Biochemist: The target is the Condensin complex subunit 1 C-terminal domain-containing protein from Candidatus Woesearchaeota.

Target sequence: MSEIIQKLKGKDRRSLGRSDEVVHDVLNNPSLFPEVFEGMLHDDPIISMRCADALEKITKDHHEILQPYAHRLIEEASQIKQKEVQWHVAQMFSYLILDKEDKTAVKDILFGWIEKSGSNIVKVFSIQTLTEMAAHDSELKKKVVSKLNQFLESKIPSLENRAKKLIKKLNE

Starting minibinder: SRIEEEIREAIRDFLSRLAFLLRFYARAFAEARESGEDREIEEALEPLLSSLSALFERFLQRIREILEQ

Predicted structure:
């Protein structure tokens, strides 16, 4: 287990450990990025979720660094069932430039998570990414609006609040 | 004009991101070079090319959006 992954150890699943230190280290040493990406795929759920968090933080402001991993995010990371990983992966999909085939794969993944996930956080970030993808896709926009209206009627505050914001954004 | 100012901001942002990206990968090339393996050098080049392509495409998309507003 590499030194950078050691910074992400810890037993409290609600703690991020030293993920902010990991973000700083990777931005100063790019050879560490592949190690953190492999850590997201790790069997230990605490390491996996903290690597996903670090990756999302690194790539949020540096989308281009994620781009070489687009296929692996779609094919490998999307298979991870842990909700804490899924909601970071959902956000990272929005950082990519995707061709038509890859966009179709991402849409299927995200709608599938909205339908099947027990986590409202996963649903929120999945629909958020789909909303961003819909900005220039009128067919997708229709499906997204339909799902957002379902969230508005759900009586679940997190889903309602996010849907209100995303509907306003789509009408801008 | 407002459009001119938005284009200037997009160019400045693009140049800042490009400079960071090149410095980021230059360190990866230096590490790959010290390994002495040709395969590691080629493996460092491919992500750079992928990242550069995405950066440029996103910049052009931004310019198109400004011009079409």
């Amino acid at each position: 287990m590499s030194e950078i992954i050691q910074k992400l150890k810890g037993k409290d699943r609600r703690s991020l450990g030293r993920s902010d230190e990991v973000v700083h280290d990777v931005l100063n040493n790019p050879s560490l990025f592949p190690e953190v990406f492999e850590g997201m795929l790790h069997d230990d759920p605490i390491i996996s979720m903290r690597c996903a968090d670090a990756l999302e933080k690194i790539t949020k402001d540096h989308h281009e660094i994620l781009q070489p991993y687009a296929h692996r995010l779609i094919e490998e990371a999307s298979q991870i069932k842990q909700k804490e990983v899924q909601w970071h992966v959902a956000q990272m999909f929005s950082y990519l430039i995707l061709d038509k085939e890859d966009k179709t794969a991402v849409k299927d993944i995200l709608f599938g998570w909205i339908e099947k996930s027990g986590s409202n956080i996963v649903k929120v970030f999945s629909i958020q990414t789909l909303t961003e993808m819909a900005a220039h896709d009128s067919e997708l926009k229709k499906k997204v609006v339909s799902k957002l209206n379902q969230f508005l009627e759900s009586k679940i505050p997190s889903l309602e609040n996010r849907a209100k914001k995303l509907i306003k954004k789509l009408n801008e | 004009s407002r459009i001119e100012e938005e284009i200037r901001e997009a160019i400045r942002d693009f140049l800042s991101r490009l400079a960071f990206l090149l410095r980021f990968y230059a360190r990866a090339f230096a590490e790959a070079r010290e390994s002495g393996e040709d395969r590691e050098i080629e493996e460092a080049l491919e992500p750079l090319l992928s990242s550069l392509s995405a950066l440029f495409e996103r910049f052009l998309q931004r310019i198109r959006e400004i011009l079409e507003q």

Structural biologist: Every structure and every effect on binding here is computed, with nothing measured in an assay.

Biochemist: What happens when the binder takes F20L, P47L and Q61F together?

Structural biologist: Predicted affinity decreases sharply. In the starting design, binder F20 on helix 1 rests against target L27 and H62. On helix 2, P47 meets target P68, and Q61 only grazes target I97. The variant cannot be placed reliably on the target, and this result alone cannot separate the mutations.

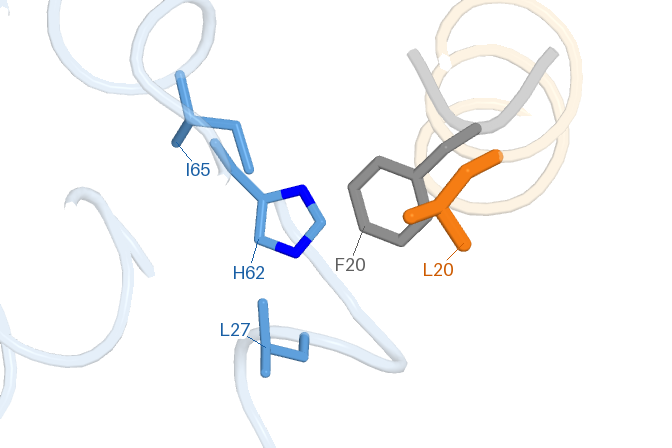
F20L is shown near target L27, H62 and I65, with the old side chain gray, the new one orange and target residues blue. Here and below, any dashes link polar atoms that lie close in one sampled model; some don't hold up in repeat predictions, and the text doesn't count them.

Biochemist: And P47D by itself?

Structural biologist: It outperforms the starting design in silico and becomes the running best. The aspartate keeps the contact with target P68, while binder E31 gains a hydrogen bond to the backbone of target S31. Removing a proline may let helix 2 settle differently, though the contacts at position 47 don't explain the gain.

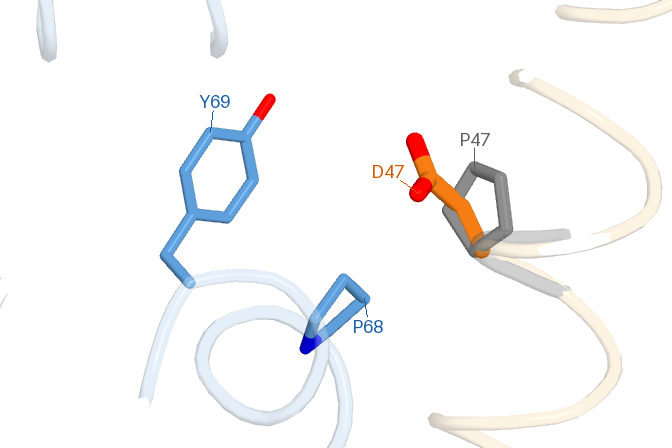
P47D is shown beside target P68 and Y69.

Biochemist: With D47 in place, what do L21V, S51D and R58Q do?

Structural biologist: That variant is predicted to bind far worse, and has no dependable placement. Binder L21 and S51 both touch target E64 in the running best, with S51 hydrogen-bonding to its backbone. Binder R58 lies against target H63 and I97 and bonds to the backbone of Y95. Adding an acid beside E64 while removing a nearby positive charge could be unfavorable, but no mutation is isolated.

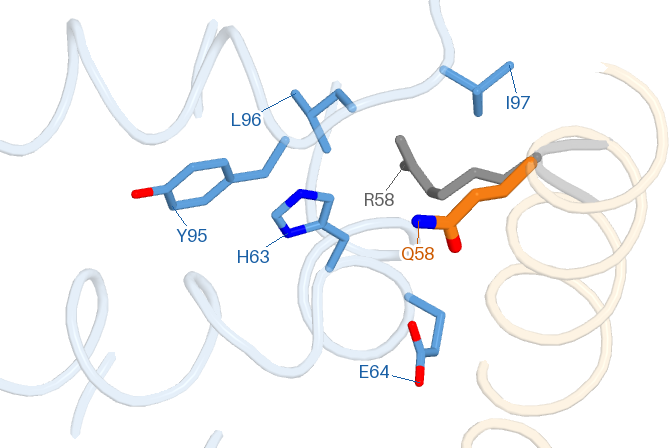
R58Q is overlaid on the earlier design's pose, with target H63, E64, Y95, L96 and I97.

Biochemist: How does A54Y, on helix 2, compare?

Structural biologist: It underperforms the running best in silico. The alanine touches target Q67 and I97. Tyrosine keeps both, reaches E64 and hydrogen-bonds to H63. However, helix 1 loses contacts: binder R17 with the backbone of target D61, F20 with target L27, and L21 with target E64. The bulky ring probably shifts the binder, costing more than it adds locally.

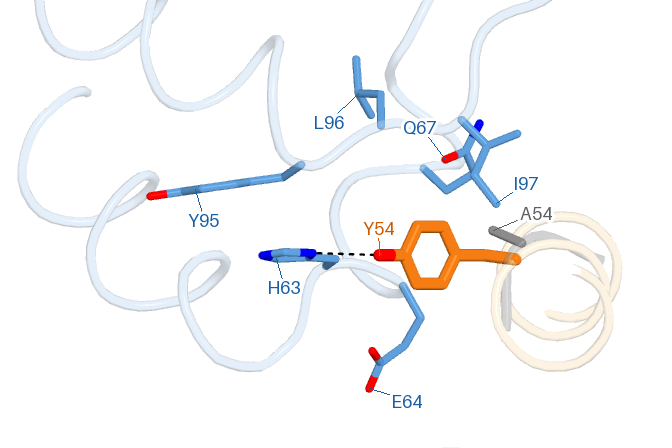
A54Y is shown among target H63, E64, Q67, Y95, L96 and I97.

Biochemist: What about F20L alone?

Structural biologist: Predicted affinity decreases steeply, and the binder's position becomes uncertain. Leucine is also hydrophobic, but it probably cannot replace the broad, flat ring lying against target L27 and H62. This mutation could by itself account for the first variant's result, so P47L and Q61F remain unjudged.

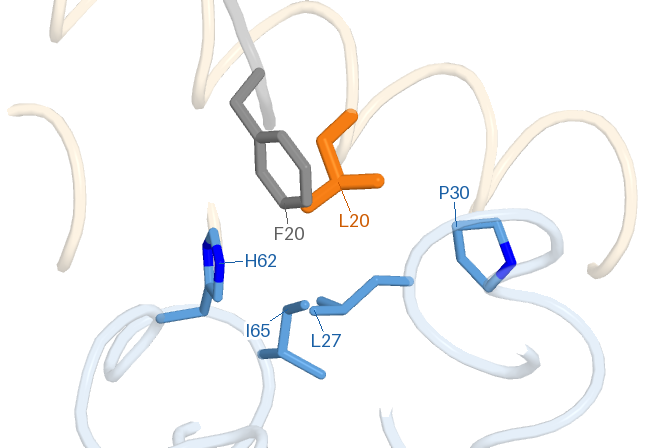
F20L is shown with target L27, P30, H62 and I65.

Biochemist: Further along helix 1, what comes of E31H?

Structural biologist: The variant is predicted to bind worse. The glutamate hydrogen-bonds to target S31, including its backbone. Histidine gives up those bonds and leans on target N29 instead, while binder R58 loses touch with target H63. A carboxylate seems the better partner for this serine, since it can accept bonds from both hydroxyl and backbone NH groups.

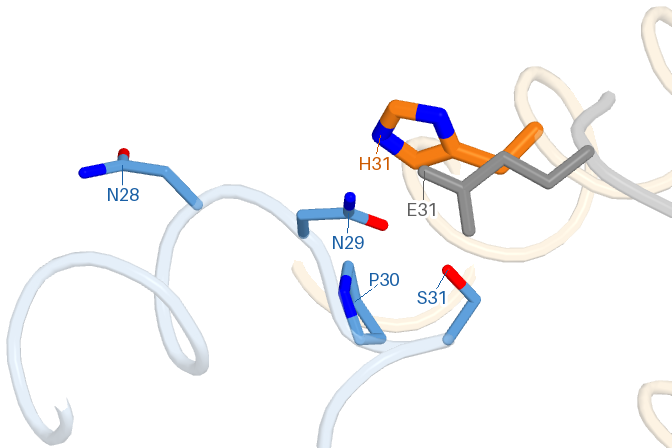
E31H is shown near target N28, N29, P30 and S31.

Biochemist: And reversing a charge with R27D?

Structural biologist: Predicted affinity decreases. In the running best, binder R27 touches target P30 and hydrogen-bonds to the backbone of target N28. Aspartate keeps only the P30 contact, as suits a short side chain that cannot donate to a backbone carbonyl. Binder E31 also loses its bond to the backbone of target S31, perhaps because the new acid sits a helical turn away and repels it.

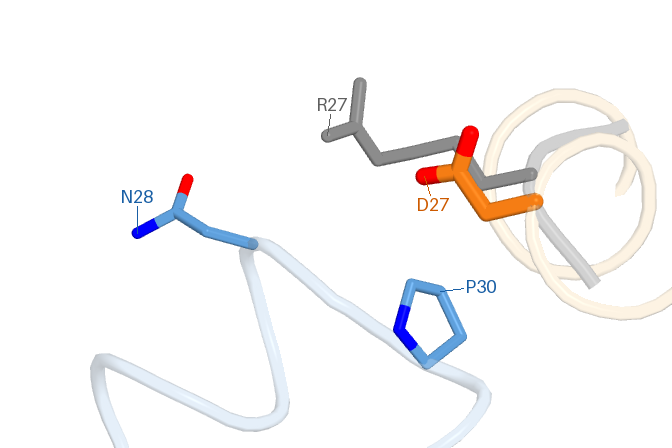
R27D is shown beside target N28 and P30.

Biochemist: How does the combination of R17E, E31F and R58E fare?

Structural biologist: It underperforms badly in silico, with no trustworthy arrangement of the complex. The mutations remove side chains that hydrogen-bond to the target: binder R17 to the D61 backbone, E31 to S31, and R58 to the Y95 backbone. Turning both arginines into acids near target D61 and E64 may add repulsion, though each mutation's share is unknown.

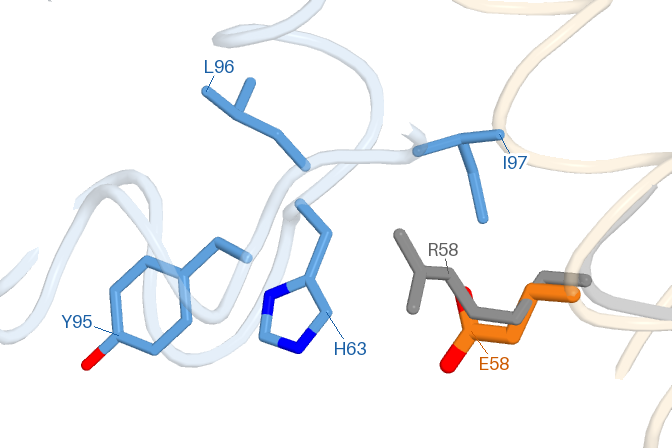
R58E is overlaid on the earlier design's pose, with target H63, Y95, L96 and I97.

Biochemist: What about R17Q, A28H and R58K?

Structural biologist: This one is predicted to bind much worse, and its placement is unresolved. Glutamine and lysine can still donate hydrogen bonds, but may not reproduce the arginines' reach to the backbones of target D61 and Y95. Histidine also adds a ring where binder A28 meets target P30. Keeping the charge at position 58 is not enough in this combination.

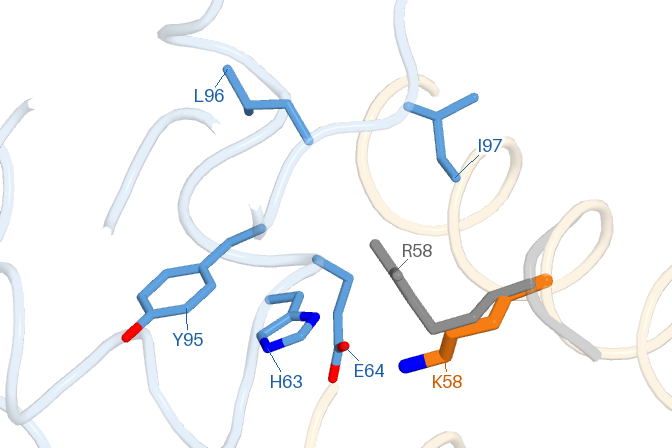
R58K is shown with target H63, E64, Y95, L96 and I97.

Biochemist: What do L21I, A28M and E31D do together?

Structural biologist: Predicted affinity increases greatly, making this the running best. Binder I21 stays against target E64. M28 extends beyond the alanine's contact with target P30 to reach S31 and P34. D31 sits against target S31 and keeps a hydrogen bond to it, though not the backbone one.

Elsewhere, binder R17 forms a salt bridge with target E64, and binder F24 reaches target F33. Helix 1 appears to seat more snugly, but the credit belongs to the set.

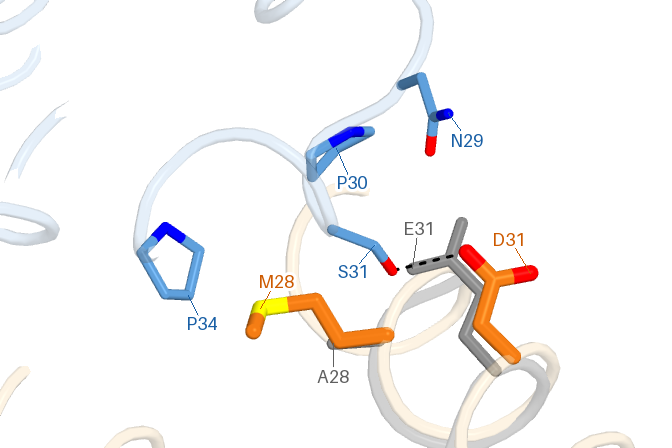
E31D and A28M are shown with target N29, P30, S31 and P34.

Biochemist: Building on that, what about F29I, E42R and S51A?

Structural biologist: The variant is predicted to bind better, so all of them carry forward into the running best. Binder positions 29 and 42 have no lasting target contact before or after. A51 still touches target E64 without the serine's backbone hydrogen bond, so that bond is dispensable here. Binder Y25 gains target I65, while M28 loses target P34. Alanine may stabilize helix 2, but the contacts don't clearly explain the gain.

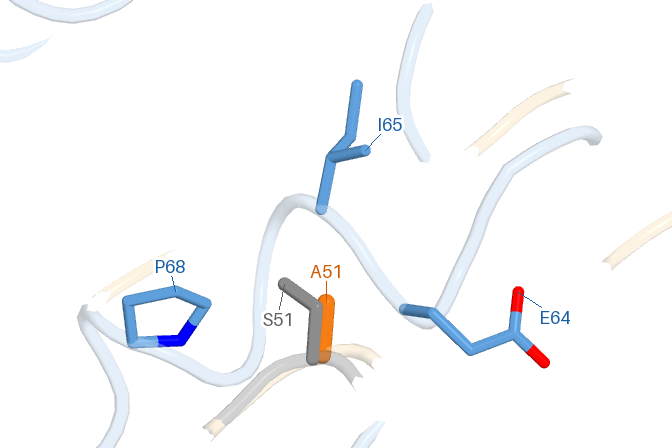
S51A is shown near target E64, I65 and P68.

Biochemist: And I21H, M28Q and E65F?

Structural biologist: Predicted affinity decreases markedly, and no credible docked position emerges. Binder I21 against target E64 and M28 against target P30 both become more polar, which could weaken the packing of helix 1. Binder E65 only brushes target H136, yet a contribution from the phenylalanine cannot be excluded.

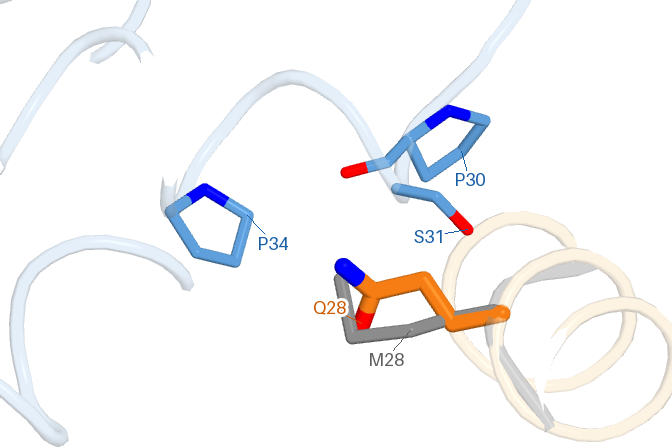
M28Q is overlaid on the earlier design's pose, with target P30, S31 and P34.

Biochemist: What is the result of F20Y, R27L and E65Y?

Structural biologist: In silico it underperforms by a wide margin, leaving the binding geometry uncertain. Binder F20 now nestles among target L27, H62 and I65, where an added hydroxyl might lack room or a partner. The variant also changes binder R27, which touches target P30, and the peripheral E65, so the loss cannot be pinned on Y20.

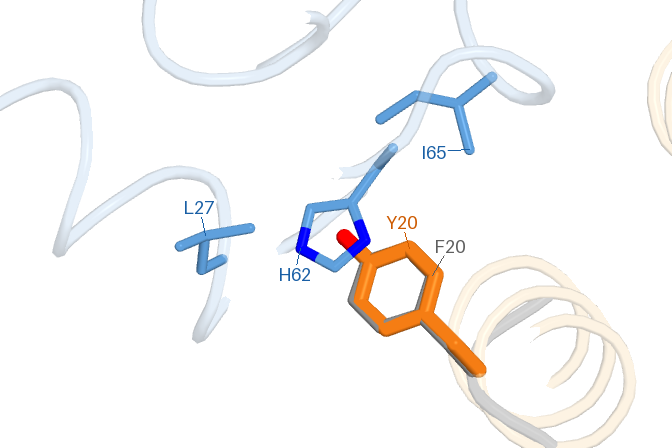
F20Y is overlaid on the earlier design's pose, with target L27, H62 and I65.

Biochemist: How about F20L with E57R and E65A?

Structural biologist: It is predicted to bind far worse, again without a reliable placement. Binder E57, which lies along target I97, reverses its charge, and E65 loses the side chain that skims target H136. Losing the ring at position 20 is the likeliest cause, given what F20L does alone in an earlier design.

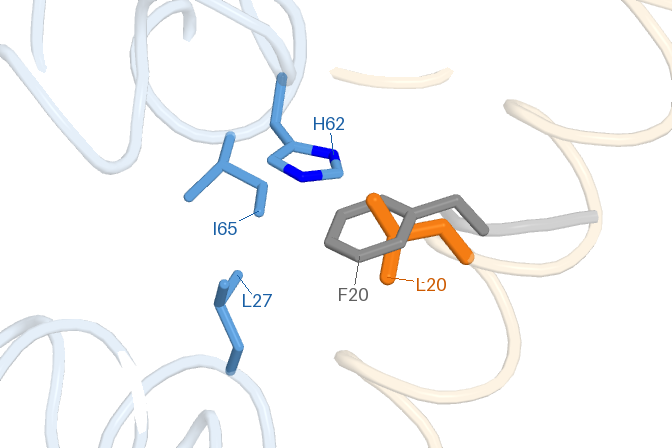
F20L is shown beside target L27, H62 and I65.

Biochemist: And F24N, A51R and R58Y?

Structural biologist: A large decrease in predicted affinity follows, and the complex is poorly defined. Binder F24 covers target P30, F33 and I65, a nonpolar patch ill suited to asparagine. Arginine may crowd the spot where binder A51 meets target E64. Tyrosine cannot make R58's salt bridge with E64, and may miss the target's Y95 backbone too. Any of these could contribute.

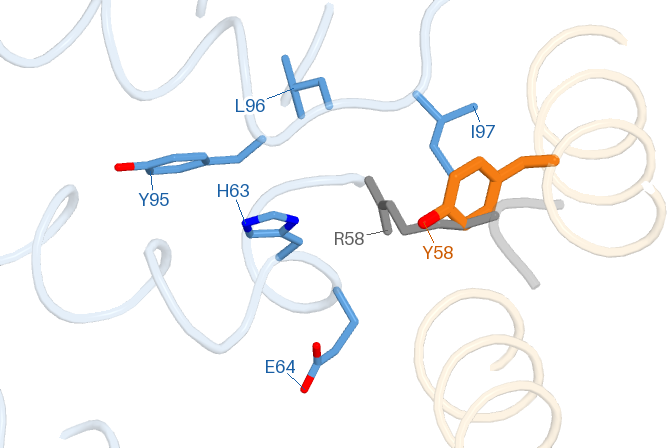
R58Y is shown with target H63, E64, Y95, L96 and I97.

Biochemist: Which design comes out best overall?

Structural biologist: The one carrying L21I, A28M, F29I, E31D, E42R, P47D and S51A. It is predicted to bind far better than the start, with a confidently modelled interface.

Final sequence: SRIEEEIREAIRDFLSRLAFILRFYARMIADARESGEDREIREALEDLLSALSALFERFLQRIREILEQ

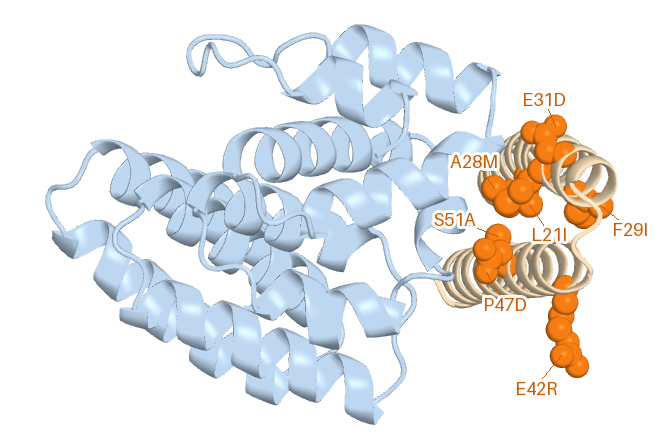
The whole final complex is shown with the target pale blue, the binder pale orange and side chains that differ from the start as orange spheres.

Biochemist: So what does this target want from a binder?

Structural biologist: The predictions favor a hydrophobic face on helix 1. Binder F20 sits against target L27, H62 and I65, and F24 against target P30, F33 and I65, supported by I21, Y25 and M28. Single mutations support phenylalanine at 20, arginine at 27 beside target P30, and an acid at 31 for target S31.

On helix 2, they favor aspartate over proline at 47, by target P68, and small residues at 51 and 54, by target E64 and Q67. Binder R17 and R58 pair with target E64, and R58 also bonds to the Y95 backbone. The evidence for those arginines, F24 and A51 comes only from contacts and combined mutations.

The predictions argue against leucine at binder position 20, aspartate at 27, histidine at 31 and a bulky ring at 54. More tentatively, they disfavor polar replacements in the hydrophobic face and new acids near target E64.